Mutations in a minibinder against MsrB

The target was the bacterial peptide methionine sulfoxide reductase MsrB.

Target sequence: MREPTGSYNRPSDEELKKRLTARQYDVMCNNGTEAPYSSEYWDSDAEGIYVNAVTGEPLFTSYDKFSSGCGWPSFSKPIDEASIREKNDTSHGMVRTEVRSTGGDFHLGHVFTDGPEERGGLRYCINGAAIRFIPREDIEVEGYSYLLPYLKSREREAENKK

Starting binder: MEEEVRAILRRLLSHYSGEEAEALREVGEALVRAVRERGADPTSDEVRREMYERAEEKGIPNAQSFLDQLLYFIKEEKKEEERRRRQ

The two are predicted to dock like this:
């Protein structure tokens, strides 16, 4: 899957404070966690992609999204593993694997190994404040046409599994 | 604090079903017992580690997220209780 070369950079902190809501800034820049069940995305079935809320880097598709009851958007895998950077997290009395965006080094959430086996066993538990949804019908106008072959393949795959 | 934790558990577990909900209930009840029987602080790293170890031994999915949900809402309840006392 091809994407624009080298474009996902971190803006200055001053620019981030101007662009982001307090919730987004706390999550993405201060490693905060949004309230469970507060994101408009945690239980959404809408078709499309989820991109980095700051940089627009594509991160997840709706086809990899699943319901887990956890109160945060859950995905079985990213669009491209290179978009995600993992970091050990020992805060709050447990060892977890933090997920950060490679582009811009923003906190996204955590990945766990308790996901559905039929989807590969992983559960990316992502703060909705760290992502922005692009509906399937807006892919071209939002500048993500290069993903269309991939998305059409995923659509056909989902239709055949019905 | 026990009663508040139970109320939080009831709301959270309503988002889960089947065997998963029953397994998570066991973790939640262990937390409630720790609060009731030994006065444990349900937001401390020590208690959270204990609950996670129980869940991991049983292979319970979503356990870390479930414990994070509990932490969030219990902390919010503690803040609300402090506000009422300080009025």
């Amino acid at each position: 899957m091809r994407e624009p070369t080298g474009s996902y950079n971190r803006p200055s902190d001053e620019e981030l404070k101007k662009r982001l809501t307090a919730r987004q800034y706390d999550v993405m820049c201060n490693n905060g966690t949004e309230a469970p069940y507060s994101s408009e995305y945690w239980d959404s079935d809408a078709e499309g992609i989820y991109v980095n809320a700051v940089t627009g880097e594509p991160l997840f598709t709706s086809y990899d999204k699943f319901s887990s009851g956890c109160g945060w958007p859950s995905f079985s895998k990213p669009i491209d593993e290179a978009s995600i950077r993992e970091k050990n997290d020992t805060s709050h009395g447990m060892v977890r694997t933090e997920v950060r965006s490679t582009g811009g080094d923003f906190h996204l959430g955590h990945v766990f190994t308790d996901g559905p086996e039929e989807r590969g066993g992983l559960r990316y538990c992502i703060n909705g404040a760290a992502i922005r949804f692009i509906p399937r019908e807006d892919i071209e106008v939002e500048g993500y046409s290069y993903l269309l072959p991939y998305l059409k393949s995923r659509e056909r795959e989902a239709e055949n599994k019905k | 604090m026990e009663e508040e934790v139970r109320a939080i558990l009831r709301r959270l577990l309503s988002h889960y079903s089947g065997e998963e909900a029953e397994a998570l209930r066991e973790v939640g009840e262990a937390l409630v017992r720790a609060v009731r029987e030994r006065g444990a602080d349900p937001t401390s790293d020590e208690v959270r580690r204990e609950m996670y170890e129980r869940a991991e031994e049983k292979g319970i999915p979503n356990a870390q997220s479930f414990l994070d949900q509990l932490l969030y809402f219990i902390k919010e309840e503690k803040k609300e209780e402090e506000r009422r006392r300080r009025q």

All structures and binding changes here were computed with a predictive model, and none was measured.

The first candidate carried F73Y, and its predicted affinity was lower than that of the starting design. F73, on the binder's fourth helix, had rested against target P36. An added hydroxyl may suit this nonpolar contact poorly, but the mutant could not be placed reliably on the target.

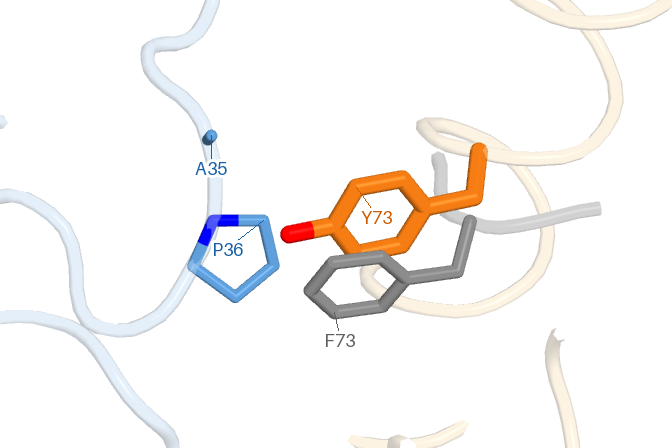
F73Y near target A35 and P36, with the old side chain gray, the new one orange and target residues blue. In every panel, a dashed line is a polar contact in that particular model; the description keeps to bonds found in a majority of the models.

With N62A+F73H, computed binding went down. The binder's loop residue N62 had hydrogen-bonded to target R123 and the S68 backbone, and through its own backbone to D114. Alanine cannot form side-chain hydrogen bonds, and histidine brought polarity to position 73. Either could have mattered, and the binding geometry was uncertain.

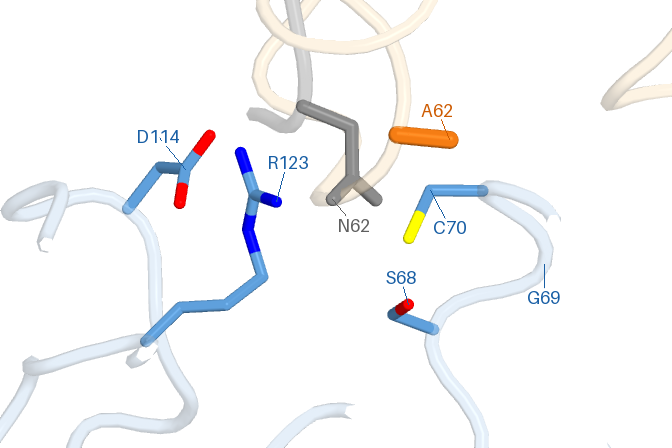
N62A with target S68, G69, C70, D114 and R123.

N62L raised predicted affinity greatly. Leucine kept the backbone bond to target D114, gave up the bonds to S68 and R123, and lay against R123 instead. Binder R49 also lost its bond to the target's G93 backbone. Arginine has a substantial nonpolar surface, and covering it was probably worth more than the lost bonds. This candidate became the current lead.

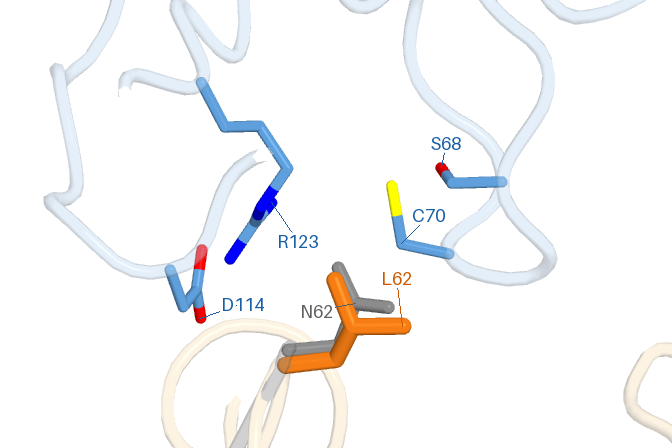
N62L with target S68, C70, D114 and R123.

R48Y+S65T was expected to be a much weaker binder. On the binder's third helix, R48 had bonded to the backbone of target H92, whereas tyrosine touched M94 and bonded to R96. Threonine, on the fourth helix, retained serine's bond to target R123 and added contact with C70 and W72. These gains evidently did not compensate, perhaps because the H92 bond was lost and binder Q64 left target M94.

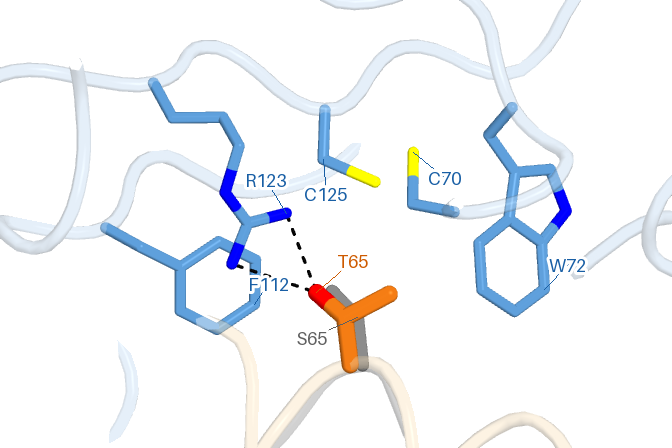
S65T with target C70, W72, F112, R123 and C125.

Predicted affinity fell steeply with Y16I. From a binder loop, Y16 had lain against target G69 and hydrogen-bonded to its backbone. Glycine leaves the backbone accessible to a flat, polar ring, and branched isoleucine presumably could not take over that role. No dependable arrangement of the complex emerged.

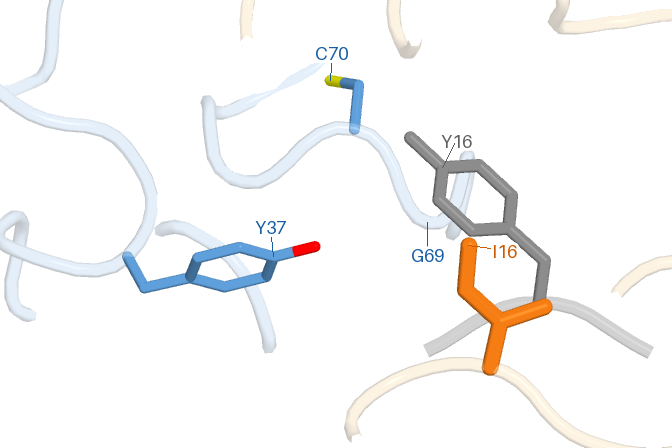
Y16I with target Y37, G69 and C70.

For H15P+S65H, computed binding went down sharply. In the current lead, H15 on the first helix touched target Y37 and G69, while S65 bonded to target R123. Proline can disrupt a helix, and histidine may have been too bulky at 65, though the uncertain structure could confirm neither idea.

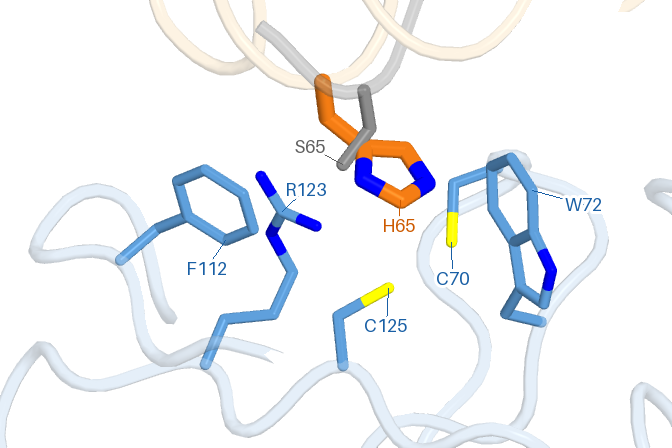
S65H with target C70, W72, F112, R123 and C125.

The candidate Y16H+R49N had a far lower predicted affinity. Histidine reproduced tyrosine's contact and hydrogen bond with target G69, and asparagine still touched target G93. Elsewhere, binder D45 lost touch with target H92 and G93, and binder Q69 lost its bond to the G69 backbone. The shorter side chains may have shifted the fit despite preserving their own contacts.

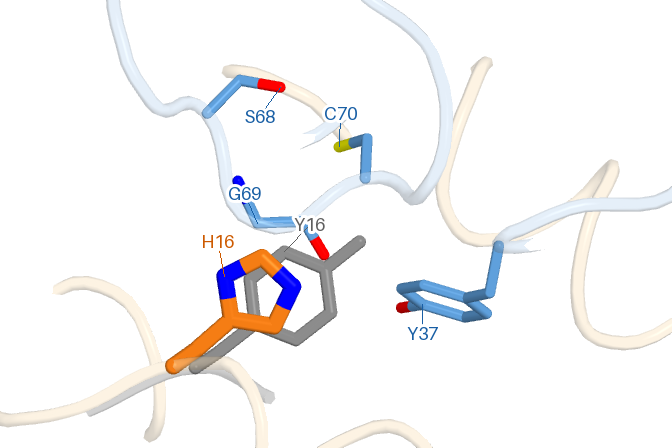
Y16H with target Y37, S68, G69 and C70.

Q64N+L67V also sent computed binding far down. Both positions lay on the fourth helix, where Q64 had contacted target M94, R96 and F112 and L67 only grazed M94. Asparagine and valine both tend to favor helices less than the residues they replaced, a possible explanation for a complex that could not be modelled with confidence.

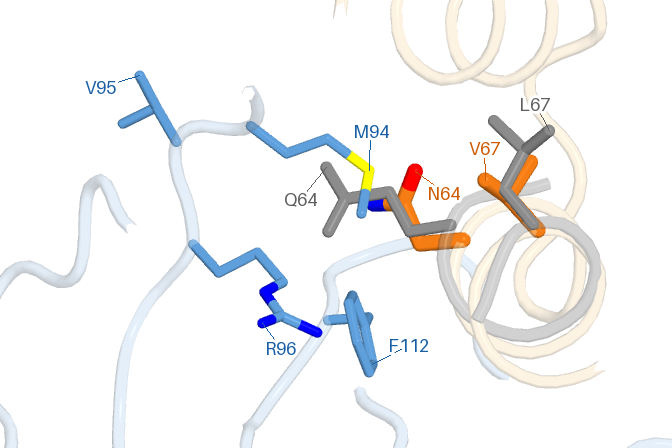
Q64N+L67V laid onto the earlier design's pose, with target M94, V95, R96 and F112.

After H15R, predicted affinity was lower. Arginine still touched target Y37 but no longer G69. Although binder Y16 and L62 gained contacts, binder R48 lost its bond to target H92, and Q64 parted from target M94 and R96. A compact ring at 15 seemed to support the overall fit better than a long, charged chain.

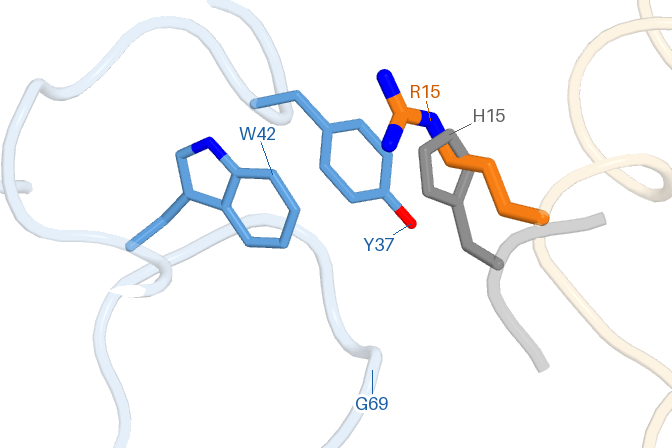
H15R with target Y37, W42 and G69.

Computed binding went up with A23G+Q64S. Position 23, on the second helix, had no persistent target contact before or after. Serine at 64 kept the contact with target F112 and relinquished M94 and R96. The contacts did not explain the gain, and neither mutation could be credited alone. Both were carried into the current lead.

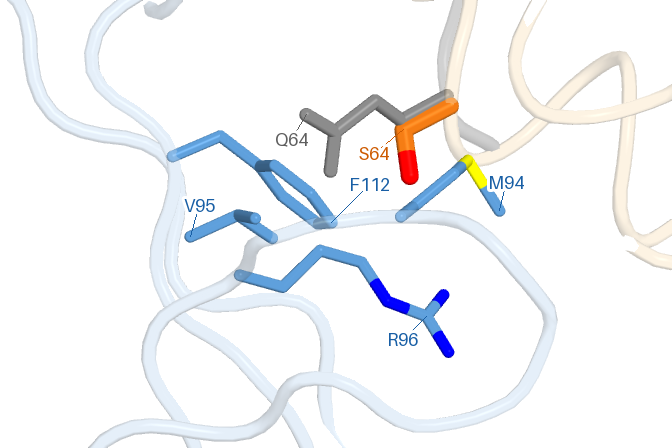
Q64S with target M94, V95, R96 and F112.

L12K+R48Q made the expected binding much weaker. L12, on the first helix, had only brushed target Y37, so a charge there may have disturbed the binder's own packing. Glutamine might also have failed to replace R48's bond to the target's H92 backbone. The structure was too uncertain to tell.

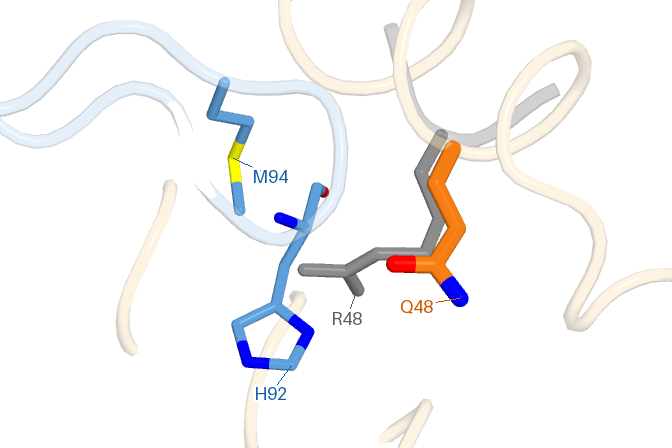
R48Q laid onto the earlier design's pose, with target H92 and M94.

With R49N+F73Y, predicted affinity dropped a long way. Asparagine remained against target G93. Tyrosine kept the contact with target P36 and bonded to its backbone, but lost phenylalanine's contact with Y37. Target G69 also lost its contact with binder H15 and its bond from Q69. As F73Y alone had fared worse earlier, the hydroxyl appeared to be a poor addition even when it found a partner.

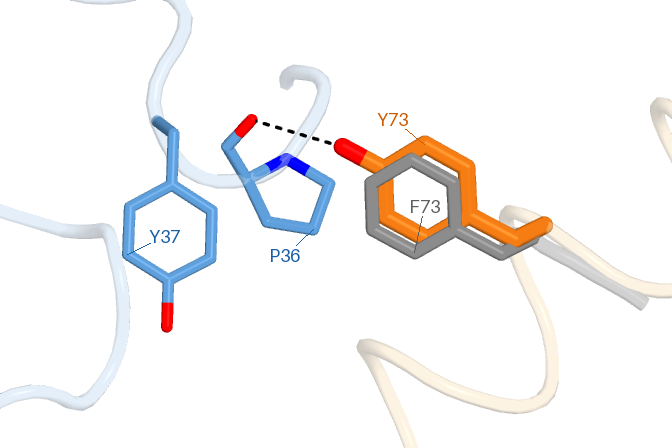
F73Y with target P36 and Y37.

Y52F+L62M left computed binding essentially unchanged. Phenylalanine, on the third helix, leaned on target M94 as tyrosine had. Methionine preserved leucine's contacts with target D114 and R123 and also reached C70. Both positions seemed to tolerate a similar, largely nonpolar side chain, and the current lead was retained.

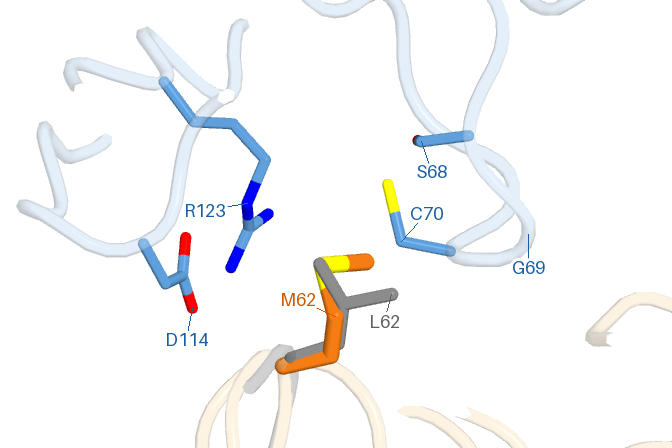
L62M with target S68, G69, C70, D114 and R123.

Predicted affinity was much lower for D45R+P61I. On the third helix, D45 had touched target H92 and G93; arginine kept G93, lost H92 and bonded to the T90 backbone. Isoleucine met target D114 as proline had. Charge reversal or a loosened binder loop could have been responsible, but the contacts did not settle which.

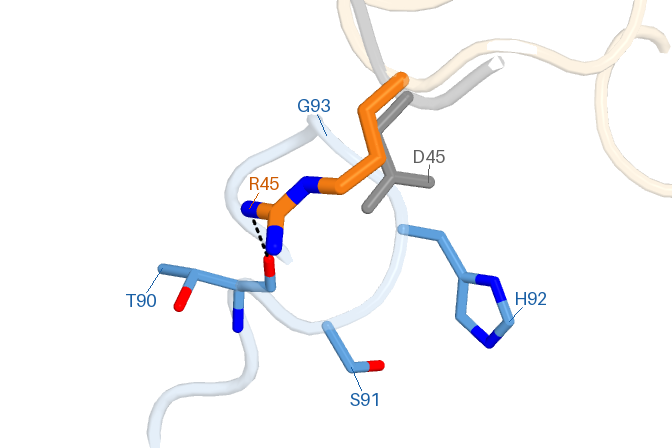
D45R with target T90, S91, H92 and G93.

G59R+Q69E was expected to be a stronger binder. Loop position 59 made no lasting target contact as either residue. On the fourth helix, glutamate kept glutamine's contacts with target P36 and W72 and its bond to Y37, and now also lay against Y37. It exchanged bonds to the G69 and C70 backbone for one to G71, plausibly because a carboxylate accepts hydrogen bonds well from backbone NH groups. Binder Y52 also gained a bond to the target's V95 backbone. The pair, whose effects were not separated, joined the current lead.

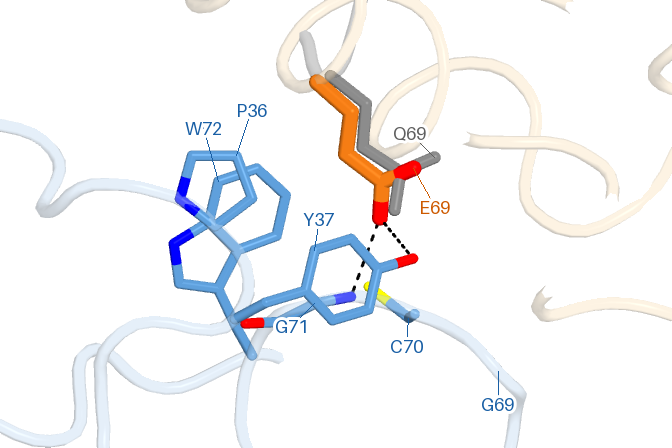
Q69E with target P36, Y37, G69, C70, G71 and W72.

Predicted affinity fell with L12M+R48S. Methionine skimmed target Y37 much as leucine had, but serine made no steady target contact, forfeiting the H92 bond. Binder D45 also left target H92, and Y52 lost its bond to V95. Arginine's reach probably helped secure this target loop.

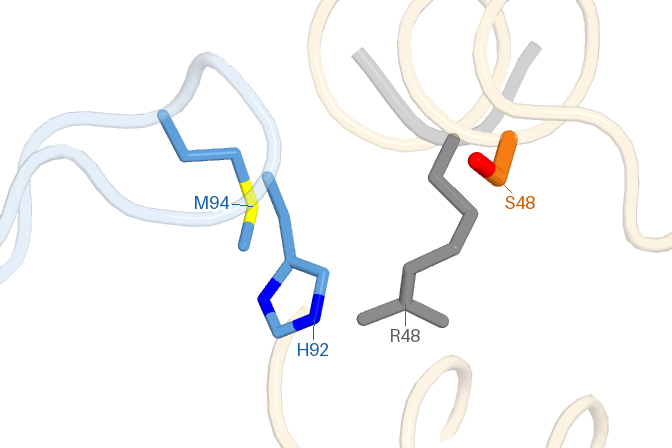
R48S with target H92 and M94.

The best design therefore carried A23G+G59R+N62L+Q64S+Q69E. Its predicted affinity was far higher than at the start, and its interface was modelled with confidence.

Final binder: MEEEVRAILRRLLSHYSGEEAEGLREVGEALVRAVRERGADPTSDEVRREMYERAEEKRIPLASSFLDELLYFIKEEKKEEERRRRQ

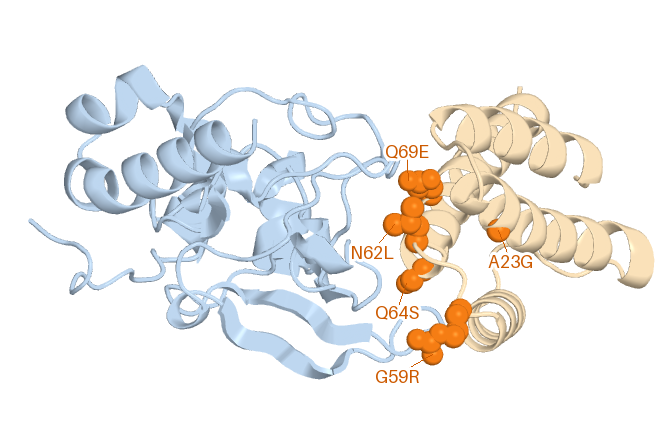
The final complex, with the target pale blue, the binder pale orange and side chains that differ from the start as orange spheres.

For this target, the predictions favored a sizeable nonpolar side chain at binder position 62, against target R123, with a backbone bond to D114. Along the binder's fourth helix, they favored small serines at 64 and 65, facing target F112 and R123, and glutamate at 69, bonding to Y37 and G71, although S64 and E69 each arrived with another mutation. Binder D68, paired with target R96, and Y72, against A35 and P36, remained at the interface but were never varied.

Around this center, the predictions favored binder F73 on target P36, H15 and Y16 by target Y37 and G69, and D45, R48, R49 and an aromatic residue at 52 along the target's H92–V95 loop. They argued against a hydroxyl at 73, arginine at 15 and isoleucine at 16. Less certainly, since these came in pairs, they disfavored enlarging S65 or replacing D45, R48, R49 or P61.